Client: The target is a DUF3617 family protein from Achromobacter.

Target sequence: MKNWLCGAGVIGMLLAGPAAAQYIATWQDPAGVWKGPAANQPGTDLNFAEGAAHRACLDRGIPKLWNRVAKVTEKATGKVVLELDCNAERAKTKERQAATNPPQDTTMYQAYWQEQSGQWKAAVTAPRHPGLLLASAKGYAYEACKDRGNPKDLKLASKVTEKDTGKVVLELDCNVERAKLKAGSNAAKPGRDAASAKQ

Starting minibinder: MKVTKEKYYMSADLLRGFLYFAVYQNPDVIEWSFEEIKELVEYYSNLYNEVVSMLGEEEFEELLRRLFEQVKRKKRARR

The predicted pose of the binder on its target:
Amino acid sequence: MKNWLCGAGVIGMLLAGPAAAQYIATWQDPAGVWKGPAANQPGTDLNFAEGAAHRACLDRGIPKLWNRVAKVTEKATGKVVLELDCNAERAKTKERQAATNPPQDTTMYQAYWQEQSGQWKAAVTAPRHPGLLLASAKGYAYEACKDRGNPKDLKLASKVTEKDTGKVVLELDCNVERAKLKAGSNAAKPGRDAASAKQ
Amino acid sequence: MKVTKEKYYMSADLLRGFLYFAVYQNPDVIEWSFEEIKELVEYYSNLYNEVVSMLGEEEFEELLRRLFEQVKRKKRARR
């Protein structure tokens, strides 16, 4: 709990209503067109909207996809409370990553799952397939562990390995994963607000 | 752009695995609009760049739409 806003609240507390102000992040795409959440989406708290604006400025690989500007506005008033030059933000992010993180990982991955026979099967087997990016490989490993209705089709385990070295970077016991998913479904989203909760 | 069968299948493998991952992280993804899931993929710039380099933007968009519909139907059918 390090994000206290207590200092400024003394002067403005008579203006702070019971309902928190809502904020929206928007950004200017490479063509100069302003983009953002759909018009019918509710706003968010300030911290989430600021995060979305910073994420809009992230490197999207190809320069033609790079956003130019991001901003946060208070939804009720249209007042701009944050404006970002995305070129400057990308430069700061690159400097921070170079100082704290290793260079971008170019490693390719493979996903496997274990059949009930004990035999391991690979997610991609095409002879010249370069492998999977990490998120994609994890997706296959998680999906493999899901309940499939037929007990004969249930997998025992799944894993993700680096393609070139065989190093295991994720390993799942599918009985544990199915139990987690069952517990999560009992705590199913409380109706329409599930999309805003991901914020 | 000339899209080989191999590039199409490789792109589909990458996108399908990513969609599985996205739904695992947030089950509400199956209720998202296509524009929202497309933006999520574009945010993962390594994934987006790899697929677009193989297919081009038009075929990427079409393939992602098809795979997203398949994933949504698969998850709803498990009920």

Consultant: All structures and outcomes here are computed predictions, untested by experiment.

Client: What does W32Q+Y43M do to the binder?

Consultant: It scores below the starting design, which remains the template, meaning the best design so far. Binder Y43 in helix 3 lies against target L58, while loop residue W32 has no steady contact. The mutant has no reliable placement, and neither substitution can be blamed alone.

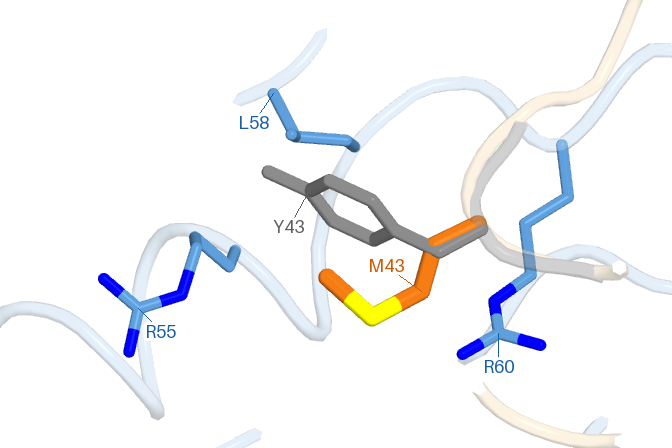
Y43M overlaid on the template's pose near target R55, L58 and R60, with the old side chain gray, the new one orange and target residues blue. In every panel, a dashed line is a polar contact in that particular model; the discussion ignores those that don't recur across predictions.

Client: And Y24A, in helix 1?

Consultant: It is predicted to weaken binding. The tyrosine rests on target Y142 and L181 and hydrogen-bonds to E177. With alanine, no clear binding mode emerges, suggesting that this template relies on those contacts.

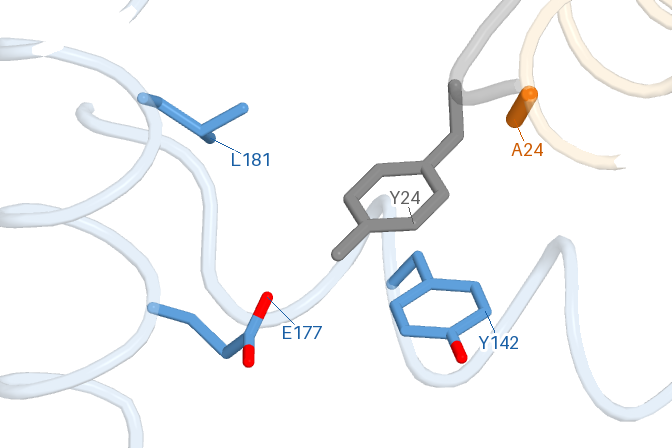
Y24A overlaid on the template's pose beside target Y142, E177 and L181.

Client: How about F21H+D28M+E31D?

Consultant: That mutant scores below the template and cannot be placed with confidence. Binder F21 sits against target A135, K138 and Y142, whereas D28 and E31 in helix 2 make no steady contact. A more polar histidine may suit that patch poorly, though its effect is not isolated.

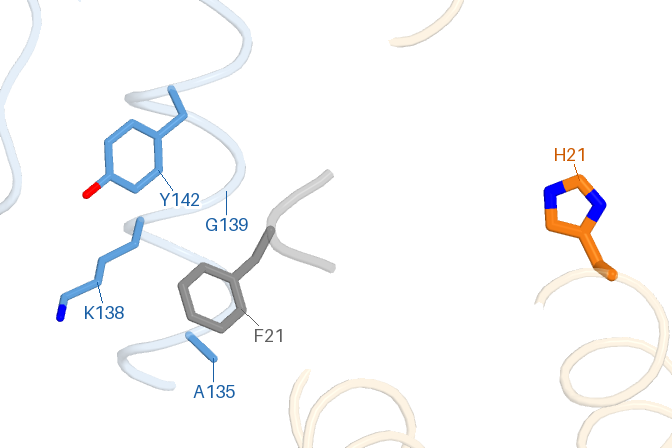
F21H overlaid on the template's pose among target A135, K138, G139 and Y142.

Client: What happens with E39S+E50L?

Consultant: The pair scores above the template and is carried forward. Neither glutamate has a steady contact, nor does the new S39, but L50 in helix 4 reaches target L133. The binder also shifts, taking its R78 away from the like charges of target K146 and R148. The added hydrophobic contact is a plausible cause, but the two substitutions are not separated.

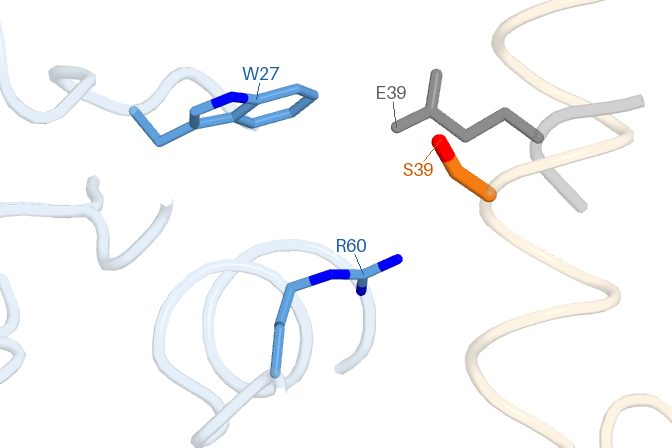
E39S with target W27 and R60.

Client: What does Y24A do on this template?

Consultant: Here it is predicted to strengthen binding greatly, and it is kept. Alanine still touches target Y142 but gives up L181 and E177. As the binder repositions, its F21 leaves Y142, and its Q25 meets target T44 and F48 and hydrogen-bonds to the D45 backbone. Perhaps the small side chain permits a fit that only holds with E39S+E50L present.

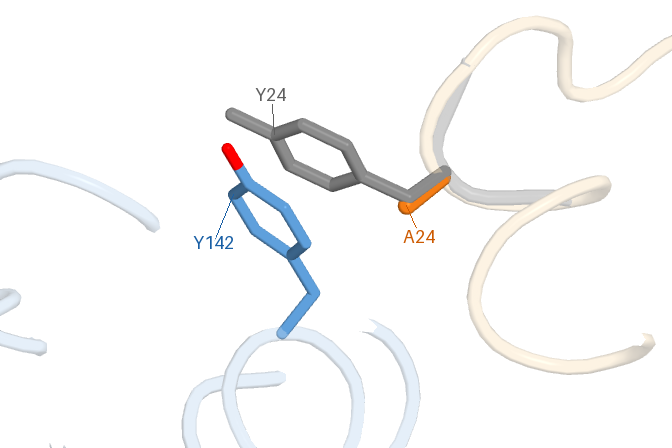
Y24A beside target Y142, with the previous binder overlaid on the new pose.

Client: And M10L, in helix 1?

Consultant: It scores below the template. Leucine touches target H129 and P130 just as methionine does, but the binder moves: its Q25 loses target T44 and D45, and its E36 stops packing against target R55. A branched side chain may seat the helix differently from flexible methionine.

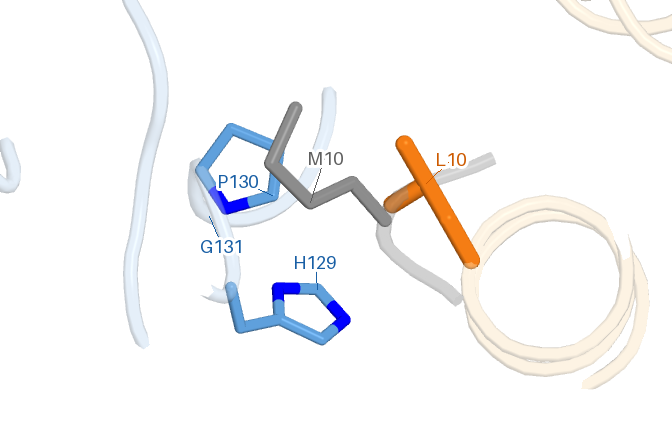
M10L with target H129, P130 and G131.

Client: What about D13V?

Consultant: Predicted binding is much weaker. Binder D13 in helix 1 nestles against target V124 and H129, hydrogen-bonds to H129, and has a backbone hydrogen bond with Y140. The mutant finds no dependable position, possibly because valine's side chain cannot accept the bond from histidine.

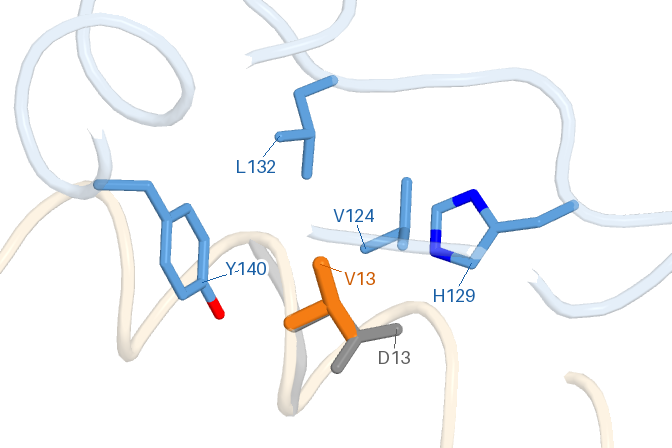
D13V overlaid on the template's pose near target V124, H129, L132 and Y140.

Client: How does R16K fare?

Consultant: It scores far below the template, despite keeping the charge. Either side chain only grazes target Y140 from helix 1. The pose shifts, and packing is lost between binder E36 and target L58 and between binder Y44 and target F48. The local contacts do not explain why.

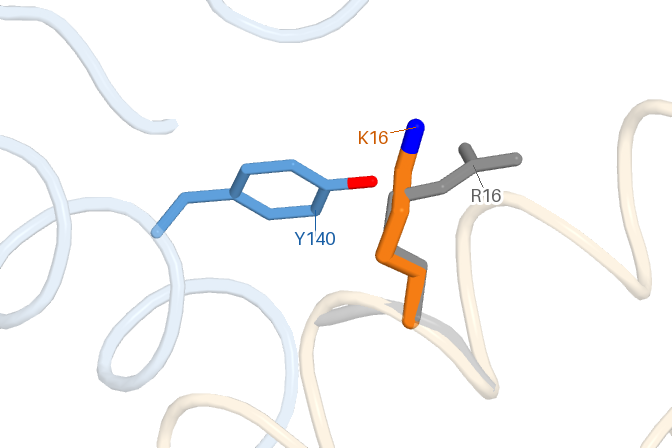
R16K beside target Y140, with the previous binder overlaid on the new pose.

Client: And Y44L?

Consultant: This is predicted to weaken binding sharply, leaving the placement uncertain. From a binder loop, Y44 presses against target N47, F48 and A135 and hydrogen-bonds to the F48 backbone. Leucine has neither the ring nor the hydroxyl, so hydrophobicity alone seems insufficient here.

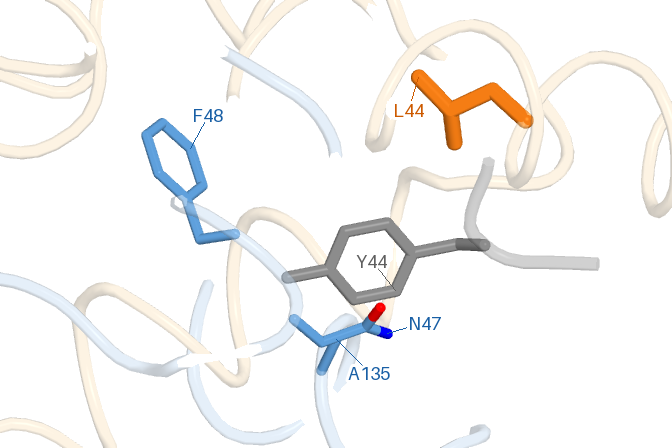
Y44L overlaid on the template's pose near target N47, F48 and A135.

Client: What comes of L14K+W32V+K74N?

Consultant: The mutant scores far below the template, with no credible pose. In the template, binder L14 contacts target L132 and L133, W32 lies on target A52 and R55, and K74 forms a salt bridge with target E143. Putting a charge among leucines, removing a broad ring and breaking an ion pair could each contribute.

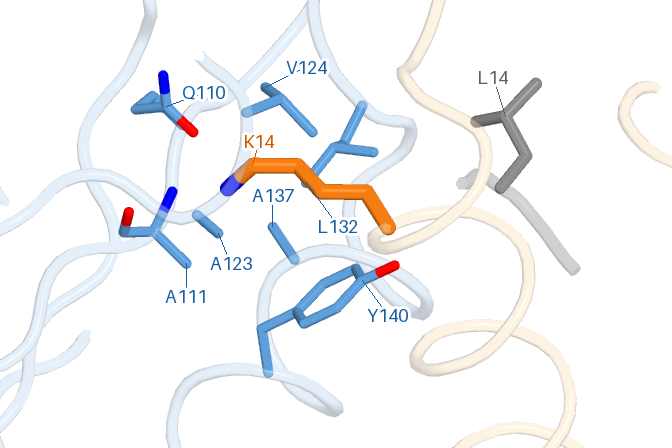
L14K overlaid on the template's pose, with target residues including V124, L132, A137 and Y140.

Client: How about M10W+E62K+K75E?

Consultant: Together they are predicted to strengthen binding, and this becomes the template. Binder W10 keeps target P130, trades H129 for M108, and hydrogen-bonds to the G131 backbone. In helix 5, K75E turns a like-charge encounter with target K146 into a salt bridge, although target E143 is also close. Position 62 has no steady contact either way. This mutant alone cannot show which substitution helps.

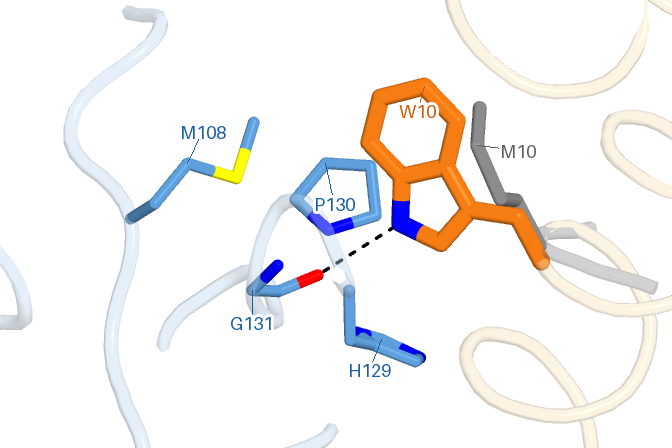
M10W with target M108, H129, P130 and G131.

Client: And D13L+F21S+L40M?

Consultant: That scores far below the template, and its position on the target is unresolved. It removes the D13 side chain that bonds to target H129 and the F21 ring that covers target A135 and K138. It also alters L40, which meets target F48 and G51 from helix 3. The result agrees with D13V, but any of the three may contribute.

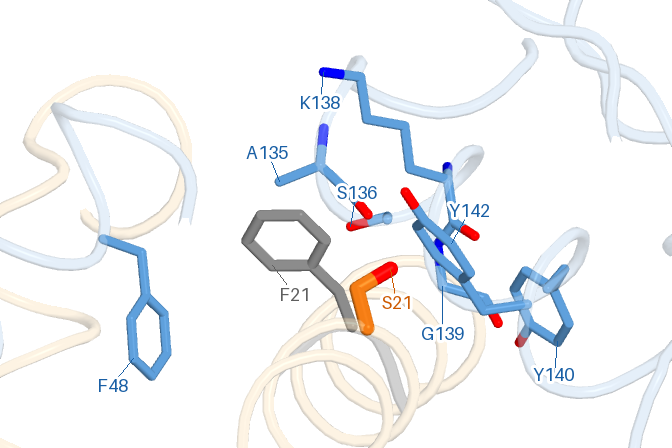
F21S overlaid on the template's pose, with target residues including F48, A135, K138 and Y142.

Client: What does Y20S do?

Consultant: It is predicted to weaken binding. Binder Y20 in helix 1 spans target G139, Y140 and E143, while serine reaches only G139. Binder W32 and E36 also lose packing around target R55. A large ring probably covers the flat surface at that glycine better.

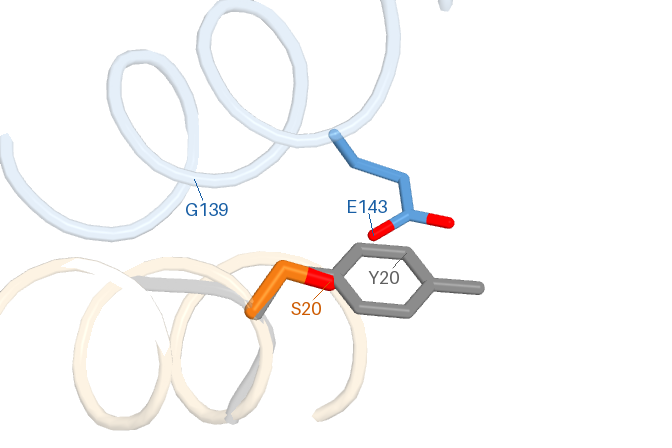
Y20S near target G139 and E143, with the previous binder overlaid on the new pose.

Client: What about E75Y?

Consultant: It scores about level with the template, so E75 stays. Tyrosine replaces the salt bridge to target K146 with hydrogen bonds to both E143 and K146. A negative charge therefore seems optional when a neutral polar group can engage that pair.

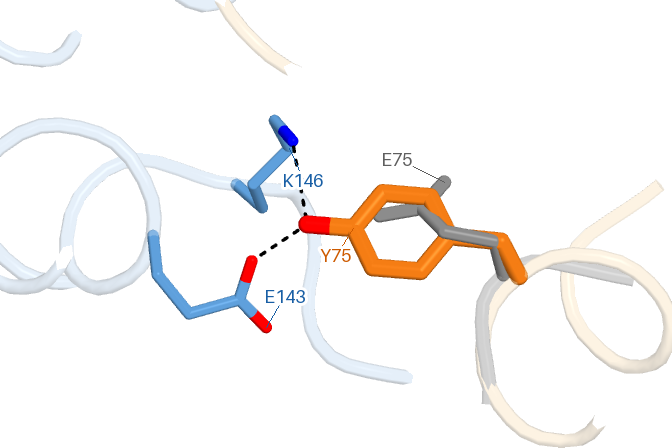
E75Y with target E143 and K146.

Client: And W10M, which restores the methionine?

Consultant: It scores above the template and is adopted. M10 keeps target P130 but loses tryptophan's contacts with M108 and G131. Elsewhere, binder E42 gains a salt bridge to target K94 and a backbone hydrogen bond with target N101, which binder Y43 now touches too. The earlier gain thus appears to come from E62K+K75E, and a richer local contact need not improve the whole interface.

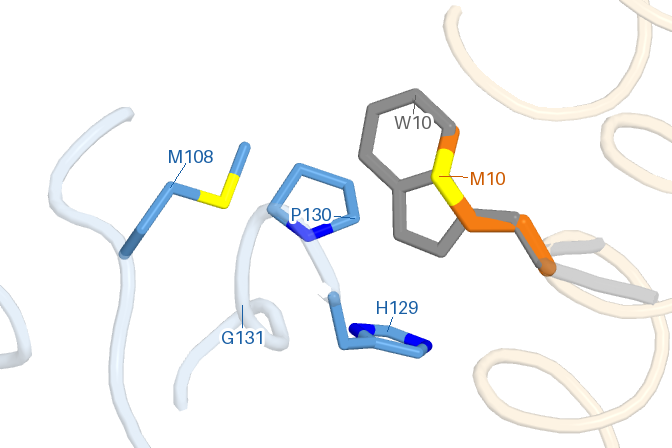
W10M with target M108, H129, P130 and G131.

Client: How does N46F fare?

Consultant: It is predicted to weaken binding greatly. Binder N46 in helix 4 touches target Q104 and L133 and hydrogen-bonds to the D105 backbone. Phenylalanine contacts T106 and L133 but cannot make that bond, and binder Q25, N26 and V29 lose contacts with target D45, Q41 and F48. This target loop seems to prefer a compact polar partner.

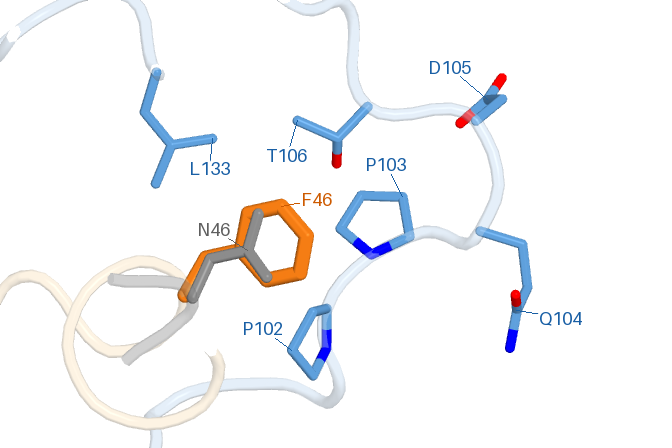
N46F with target residues including Q104, D105, T106 and L133.

Client: Which design ranks highest overall?

Consultant: The one carrying Y24A+E39S+E50L+E62K+K75E, which scores far above the start and has a confidently predicted interface.

Its sequence: MKVTKEKYYMSADLLRGFLYFAVAQNPDVIEWSFEEIKSLVEYYSNLYNLVVSMLGEEEFEKLLRRLFEQVKRKERARR

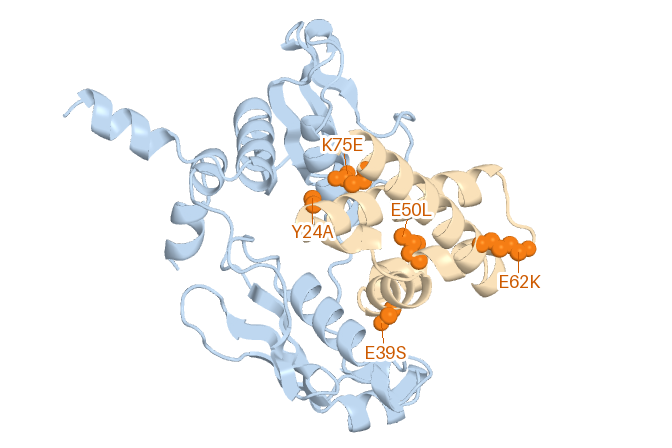
The whole final complex, with the target pale blue, the binder pale orange and side chains that differ from the start as orange spheres.

Client: What does this target want from a binder?

Consultant: The predictions favor a binder whose helix 1 offers flexible M10 to target P130, hydrogen-bonding D13 to H129, and aromatic Y20 to the surface around G139. They also favor keeping R16, for unclear reasons. Small A24 is preferred, but only with E39S+E50L in place. Further along, binder Y44 and N46 combine packing with hydrogen bonds to the target's backbone.

Evidence from combined substitutions is less direct. It favors hydrophobic L14, F21 and L50 against target L132, A135 and L133, respectively, and binder K74 opposite target E143. At binder position 75, glutamate and tyrosine serve about equally beside target K146.

The predictions argue against purely hydrophobic replacements for binder D13, Y44 or N46, against shrinking Y20 to serine, and against assuming that conservative substitutions such as M10L or R16K are harmless.